The target was a DUF1320 domain-containing protein from Streptomyces.

Target sequence: MEEALTAYAYAYRVKHLEEQADAWHQTKRLTEYVTAVRDHATSLPPGQERTEIEAWLAFADARLQHLTESAPAPKLPSPPKPSGDDLKPFLGHWSPYGPRSY

Starting binder, a nanobody numbered sequentially along its chain: EVQLLESGGGEVQPGGSLRLSCAASGFTISDYSMSWYRQAPGKQREWVSTISYIGITVYAESVKGRFTISRDNAKNTLYLQMSSLRAEDTAVYYCAKSHLSKYNYVRGNPSWGQGTLVTVKP

Structure prediction before any mutation:
Amino acid sequence: MEEALTAYAYAYRVKHLEEQADAWHQTKRLTEYVTAVRDHATSLPPGQERTEIEAWLAFADARLQHLTESAPAPKLPSPPKPSGDDLKPFLGHWSPYGPRSY
Amino acid sequence: EVQLLESGGGEVQPGGSLRLSCAASGFTISDYSMSWYRQAPGKQREWVSTISYIGITVYAESVKGRFTISRDNAKNTLYLQMSSLRAEDTAVYYCAKSHLSKYNYVRGNPSWGQGTLVTVKP
């Protein structure tokens, strides 16, 4: 039982880590895009084309601000209390001598 | 140290006007895109307006034609002139230093002020 709970917590934390890393990577790609668009805009004279790109940049910046603000703080999560079904994948490793080898 | 200090909030009747100010220190506001956001109780913070570092102004559709963003570079101060105010404009208004600048675009959280409350009474 105790070893199954430990394995459950480890798997939960690994999944959480991977999800956070993926979200961070998506935000990074958007940031690189906005940077490239901003750099292009600096080569344009004042006019309608530049004005439209600046409006697009303002929208993109506001969106990225929201994504950054919504990101959870990086910390070790506490997994929710597991149900019996949550523990089933890990119960086959329980023994008086610790988890079985894979 | 970047600091932003909003002021000018208060109570006003529908159709009224207010001018919000945001005094900036620790950076030069003309080097950055500067924005106003607002947050009504129980709602997410929403974008209101931006003035880009080259002076291009953009507005959310809900405020277009009623609000004017401007800055005074000598005073290092951002403004939001609000007119034709409506009940739905009631919110805490925040100014923000964007990471869009004449230098680059840098990933990170923007700098926020503490906010100033605008209440439009029915």

All structures and outcomes described here were computed by structure prediction, and none was measured in an experiment.

## Variant 1: Thr50→Leu

The edit Thr50→Leu, in the binder's CDR2, ranked worse than the starting sequence. Threonine had rested against target Ala58, whereas the leucine variant could not be placed reliably on the target. The longer side chain may have needed more room than this close approach to a helix allowed. The starting design remained the parent sequence, the best so far and the basis for the next edit.

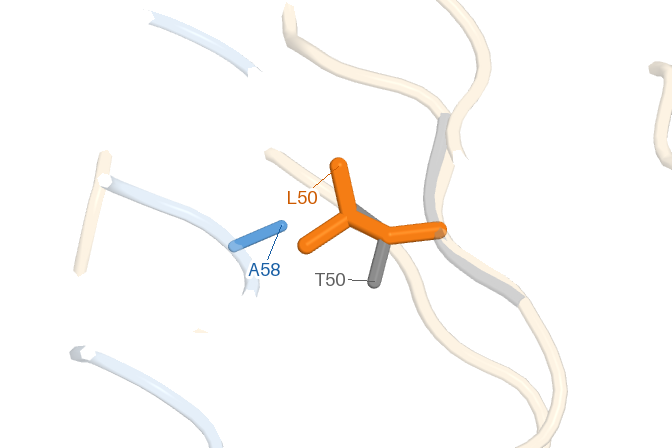
Thr50→Leu overlaid on the parent sequence's pose, with the old side chain in gray, the new one in orange and target Ala58 in blue. Each close-up shows one of several predicted models, with close polar atoms joined by dashes; the text counts only contacts that most of the models share.

## Variant 2: Pro110→Met

In CDR3, Pro110→Met was predicted to stabilize the complex. Both residues lay against target Gln65, so no new partner explained the gain. Methionine is longer and more flexible than proline and restricts the backbone less, which may have let the end of the loop settle more closely onto the target. The edit was carried forward.

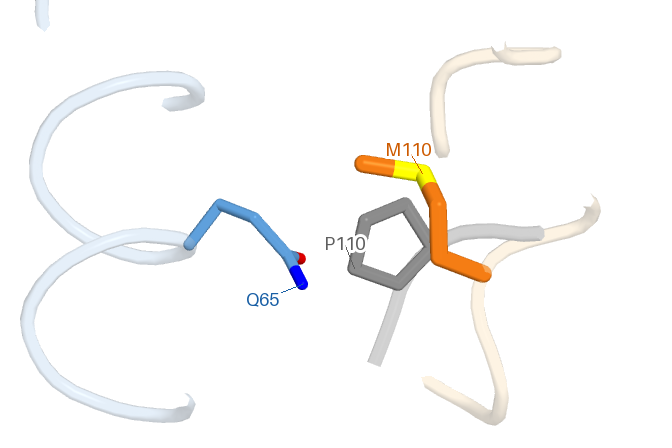
Pro110→Met beside target Gln65.

## Variant 3: Ile54→His and Ile56→Val

With Ile54→His and Ile56→Val together in CDR2, predicted affinity fell sharply. Binder Ile54 had packed against target Arg50 and Glu54, and binder Ile56 against target Thr51 and Glu54. Charged side chains have hydrocarbon stems that isoleucine can cover, and a polar ring or a shorter valine might cover them less well. The variant had no dependable binding pose, however, and this pair alone could not show which edit was responsible. Neither was kept.

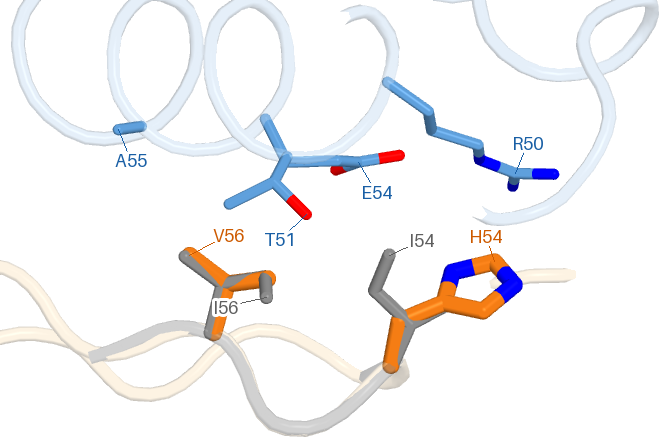
Ile54→His and Ile56→Val overlaid on the parent sequence's pose, with target Arg50, Thr51, Glu54 and Ala55.

## Variant 4: Tyr53→Gln and His99→Gln

Combining Tyr53→Gln in CDR2 with His99→Gln in CDR3 gave a variant that ranked far worse. Binder Tyr53 had only grazed target Arg38, Thr42, Arg50 and Glu54, and binder His99 had only brushed target Asp61 and Gln65. Such light contacts did not explain why the pose became uncertain. One or both rings may have helped to shape the binder's own loops. The parent sequence was retained.

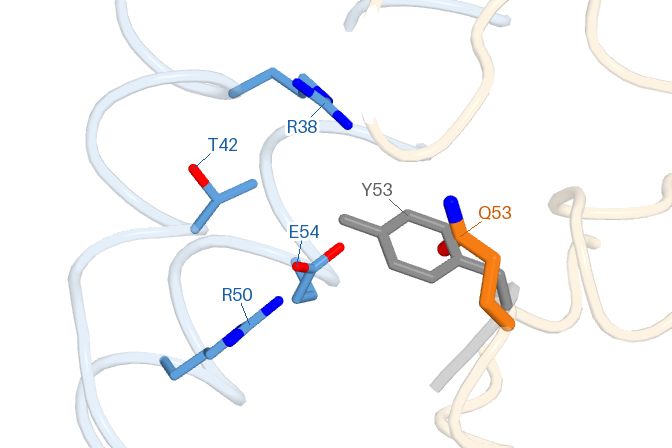
Tyr53→Gln overlaid on the parent sequence's pose, near target Arg38, Thr42, Arg50 and Glu54.

## Variant 5: Ile54→His

On its own, Ile54→His was predicted to destabilize the complex strongly. Without the isoleucine that had lain against target Arg50 and Glu54, no convincing pose emerged. This edit was therefore enough to produce a loss like that of variant 3. In this sequence background, CDR2 perhaps depended on nonpolar packing to stay seated. The edit was set aside.

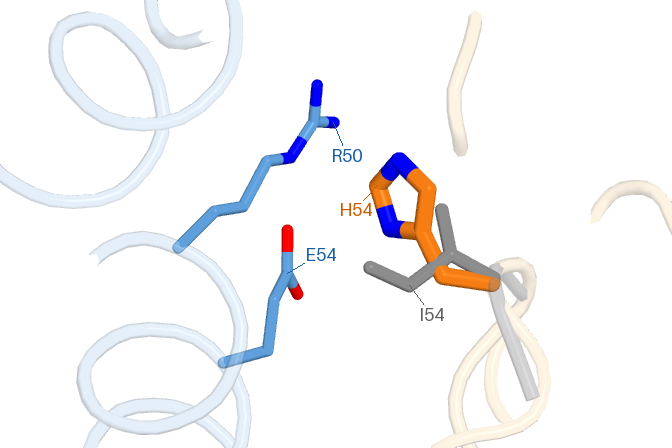
Ile54→His overlaid on the parent sequence's pose, beside target Arg50 and Glu54.

## Variant 6: Ser33→Phe

Predicted affinity rose with Ser33→Phe in CDR1. The small serine had made no consistent contact, but the phenyl ring reached target Leu57 and Ala58. Covering this nonpolar patch of helix was the likely source of the gain. Elsewhere, binder Ser52 gained packing and a hydrogen bond with target Glu54, while binder Tyr105 lost its hydrogen bond to target Asp61. An edit in one loop had thus changed contacts in both of the others. This variant became the parent sequence.

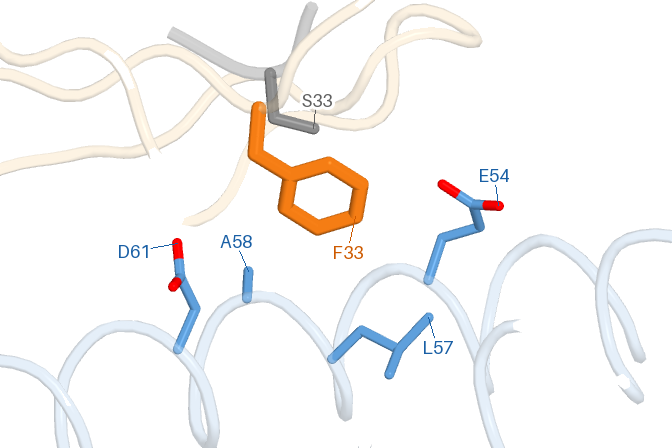
Ser33→Phe with target Glu54, Leu57, Ala58 and Asp61.

## Variant 7: Ile54→His and His99→Asn

Ile54→His, now paired with His99→Asn in CDR3, ranked better than the parent sequence. Binder His54 preserved the packing against target Arg50 and Glu54 and added a hydrogen bond to that glutamate, which an isoleucine side chain cannot make. Binder position 99 had no lasting contact before or after.

The same histidine had been very costly in variant 5. Phe33 may since have steadied the pose enough for its hydrogen bond to form, or Asn99 may have helped indirectly. The two edits were not separated in this background, so neither could take the credit alone. Both were carried forward.

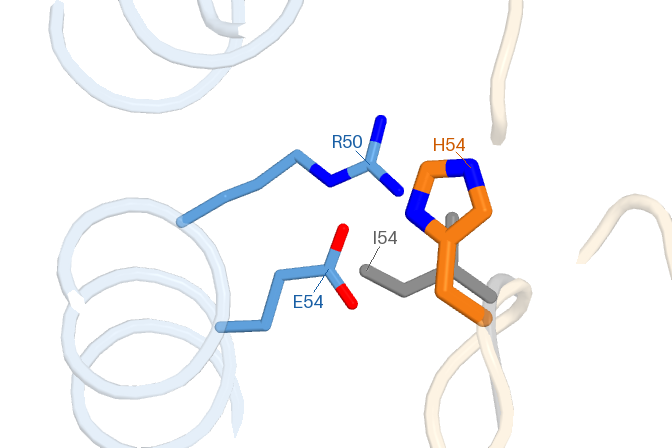
Ile54→His with target Arg50 and Glu54.

## Variant 8: Ile56→Val

Ile56→Val in CDR2 left predicted affinity essentially unchanged. Valine met target Thr51, Glu54 and Ala55, just as isoleucine had. Both side chains are nonpolar and branch next to the backbone, and the extra carbon of isoleucine apparently added little. The parent sequence kept Ile56.

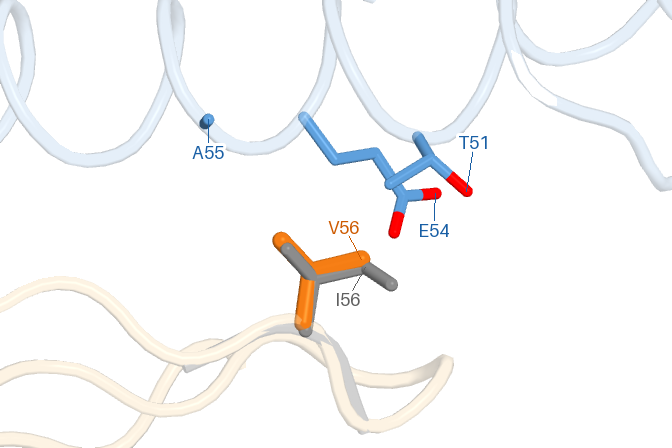
Ile56→Val beside target Thr51, Glu54 and Ala55.

## Variant 9: Phe33→Val

The CDR1 edit Phe33→Val brought a large fall in predicted affinity. Phenylalanine had spanned target Glu54, Leu57 and Ala58, but valine reached only Glu54, and the binder adopted a different pose. Being nonpolar was evidently insufficient here, probably because the side chain also had to extend as far as the leucine and alanine. Phe33 stayed.

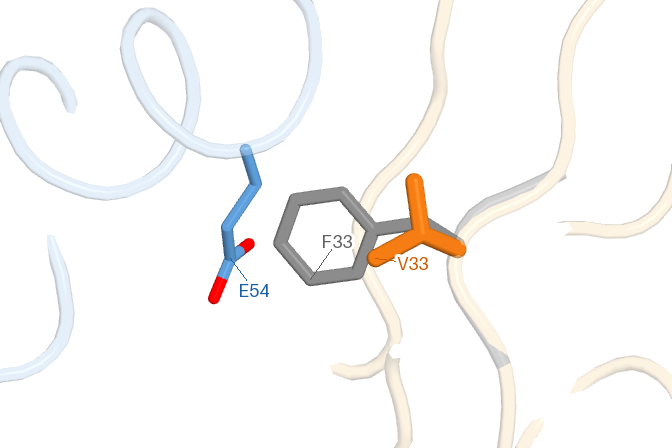
Phe33→Val near target Glu54, with the previous binder superimposed on the new pose.

## Variant 10: Arg107→Asp

The charge reversal Arg107→Asp in CDR3 ranked about level with the parent sequence. Arginine had stretched along target Trp24, Thr27, Lys28 and Thr31 and donated a hydrogen bond to the Trp24 backbone. The shorter aspartate still touched Thr31 and formed a salt bridge with Lys28. That charge pairing may have offset the lost packing and hydrogen bond. The edit was not adopted.

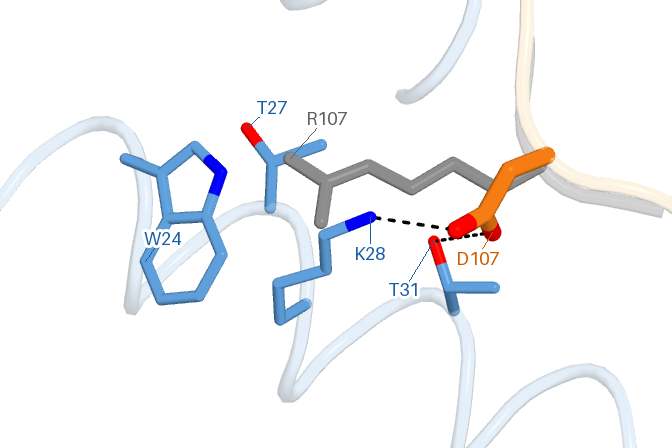
Arg107→Asp with target Trp24, Thr27, Lys28 and Thr31.

## Variant 11: Ile56→Val and Arg107→Tyr

Together, Ile56→Val and Arg107→Tyr were predicted to leave the complex about as stable as before. Valine again preserved the contacts of isoleucine. Binder Tyr107 gave up target Trp24 and Lys28, kept Thr27 and Thr31, and both packed against and hydrogen-bonded to Thr68. As with aspartate, one set of contacts seemed to replace another of similar value. The parent sequence did not change.

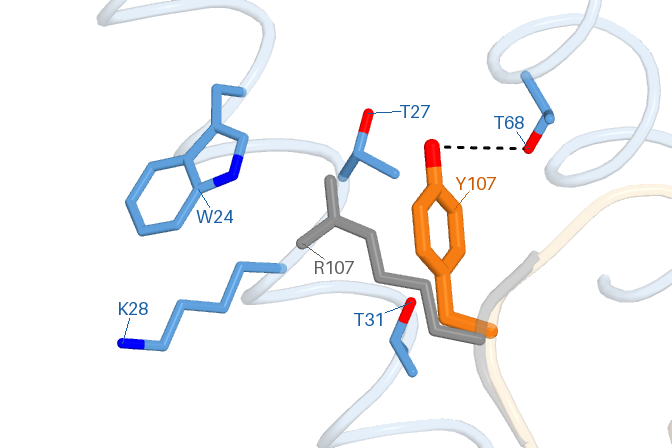
Arg107→Tyr with target Trp24, Thr27, Lys28, Thr31 and Thr68.

## Variant 12: Leu100→Trp and Ser101→Thr

The neighboring CDR3 edits Leu100→Trp and Ser101→Thr were predicted to destabilize the complex greatly. Leucine had sat among target Arg38, Leu57 and Asp61. Tryptophan instead lay against target Val34, Thr35, Asp61 and Leu64, with a hydrogen bond to Asp61.

Binder Thr101 preserved its backbone hydrogen bond to target Arg38, but binder Lys102 lost its own, and binder Tyr105 lost contact with target Val34 and Leu64. The bulky indole plausibly displaced the tyrosine and disturbed the loop, although a contribution from Thr101 could not be excluded. Both edits were dropped.

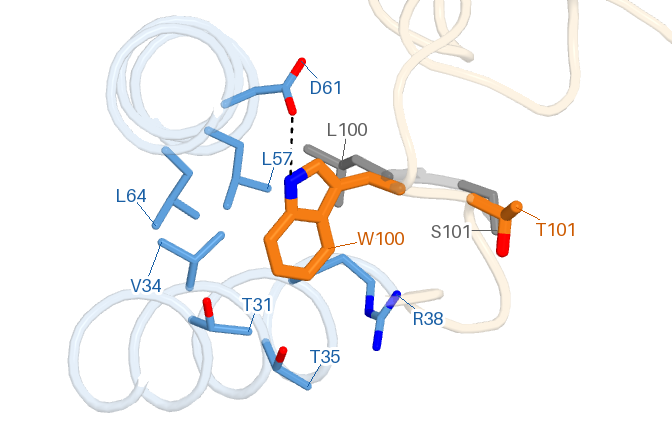
Leu100→Trp and Ser101→Thr among target residues including Val34, Thr35, Arg38, Leu57, Asp61 and Leu64.

## Variant 13: Leu100→Phe and Arg107→Val

Predicted affinity fell when Leu100→Phe was combined with Arg107→Val in CDR3. Phenylalanine retained leucine's partners and added target Val34, while binder Val107 touched only target Thr31. Binder Tyr105 again lost target Val34, and binder Phe33 lost target Glu54. A ring at position 100 may have crowded nearby side chains, or valine may have surrendered arginine's contacts without replacing them. The pair could not distinguish these explanations, and it was not kept.

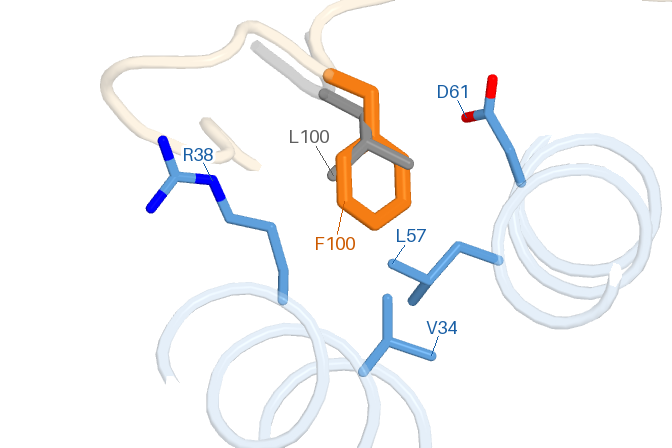
Leu100→Phe with target Val34, Arg38, Leu57 and Asp61.

## Variant 14: His54→Lys

His54→Lys in CDR2 ranked far worse. Histidine had lain against target Arg50 and Glu54 and hydrogen-bonded to the glutamate, whereas the lysine variant had no trustworthy placement. Lysine might seem a natural partner for glutamate, but its positive charge could also have been repelled by the nearby arginine. His54 remained in the parent sequence.

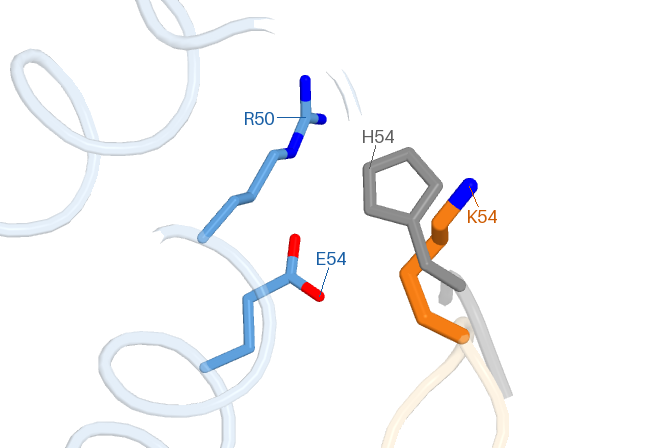
His54→Lys overlaid on the parent sequence's pose, near target Arg50 and Glu54.

## Variant 15: Asn109→Glu

With Asn109→Glu in CDR3, predicted affinity held roughly steady. Both side chains hydrogen-bonded to target Gln65, and the longer glutamate also reached target Thr68. The glutamine amide could evidently pair with either a neutral or an acidic group, and the added packing brought no clear benefit. Asn109 was retained.

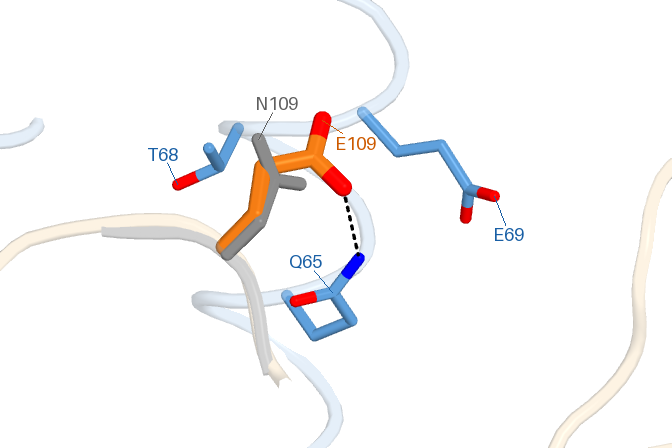
Asn109→Glu beside target Gln65, Thr68 and Glu69.

## Variant 16: His54→Ser and Ile56→Val

The CDR2 pair His54→Ser and Ile56→Val ranked about the same as the parent sequence. Serine lost histidine's packing against target Arg50 and Glu54 but kept a hydrogen bond to the glutamate, and valine again matched isoleucine's contacts. Since Ile56→Val alone had been neutral, a small hydrogen-bond donor appeared sufficient at binder position 54 in this background. Neither edit was carried forward.

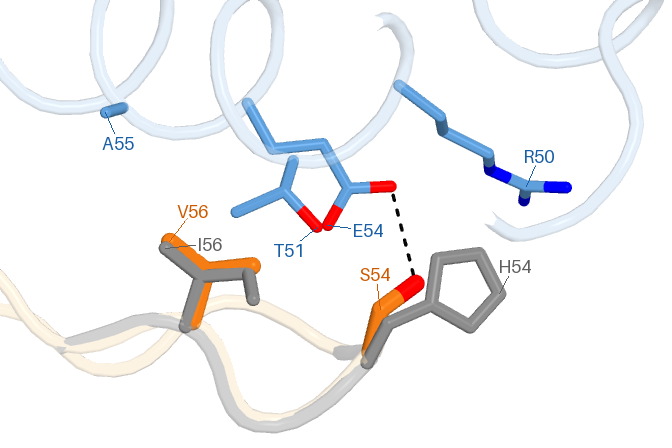
His54→Ser and Ile56→Val with target Arg50, Thr51, Glu54 and Ala55.

## Variant 17: Phe33→Ile

Phe33→Ile in CDR1 was predicted to destabilize the complex severely. Like valine, isoleucine touched target Glu54 but missed Leu57 and Ala58, and the pose shifted. The similar behavior of both branched side chains suggested that the reach and flat face of the phenyl ring mattered. The edit was rejected.

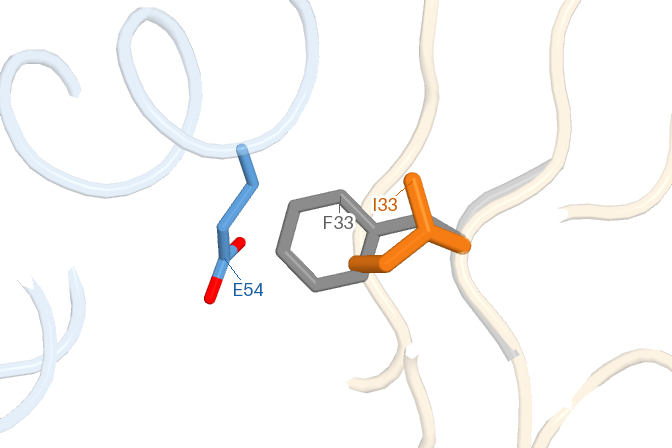
Phe33→Ile near target Glu54, with the previous binder superimposed on the new pose.

## What the predictions favored

The best design was variant 7, which carried Ser33→Phe, Ile54→His, His99→Asn and Pro110→Met. It ranked far better than the start, and its interface was predicted with moderate confidence.

Final sequence: EVQLLESGGGEVQPGGSLRLSCAASGFTISDYFMSWYRQAPGKQREWVSTISYHGITVYAESVKGRFTISRDNAKNTLYLQMSSLRAEDTAVYYCAKSNLSKYNYVRGNMSWGQGTLVTVKP

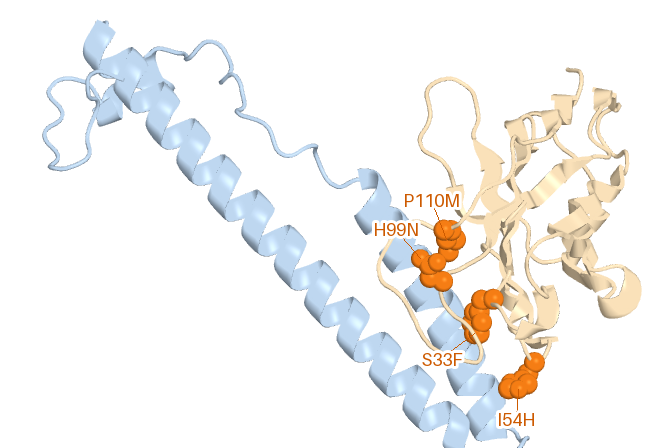
The whole final complex, with the target in pale blue, the binder in pale orange and the side chains that differ from the start as orange spheres.

The predictions favored a binder that covered the nonpolar patches of the target's helices and offered hydrogen bonds to the polar residues around them. The clearest preference was for phenylalanine at binder position 33, over target Leu57 and Ala58. Nearby, threonine suited binder position 50 better than leucine. With Phe33 and Asn99 present, binder position 54 accepted histidine or serine as a hydrogen-bond partner for target Glu54.

In CDR3, the favored arrangement placed binder Leu100 against target Arg38, Leu57 and Asp61, the backbone of binder residues 101 and 102 against target Arg38, and binder Tyr105 over target Val34 and Leu64. Methionine was preferred to proline at binder position 110, beside target Gln65. Framework contacts, including the salt bridge from binder Arg45 to target Glu69, persisted but were never tested by an edit. There was more freedom at binder positions 56 (isoleucine or valine), 107 (arginine, aspartate or tyrosine) and 109 (asparagine or glutamate).

The predictions argued against small or branched aliphatic side chains at binder position 33 and against lysine at 54. On the less direct evidence of paired edits, they also disfavored aromatic bulk at position 100 and glutamines at both 53 and 99.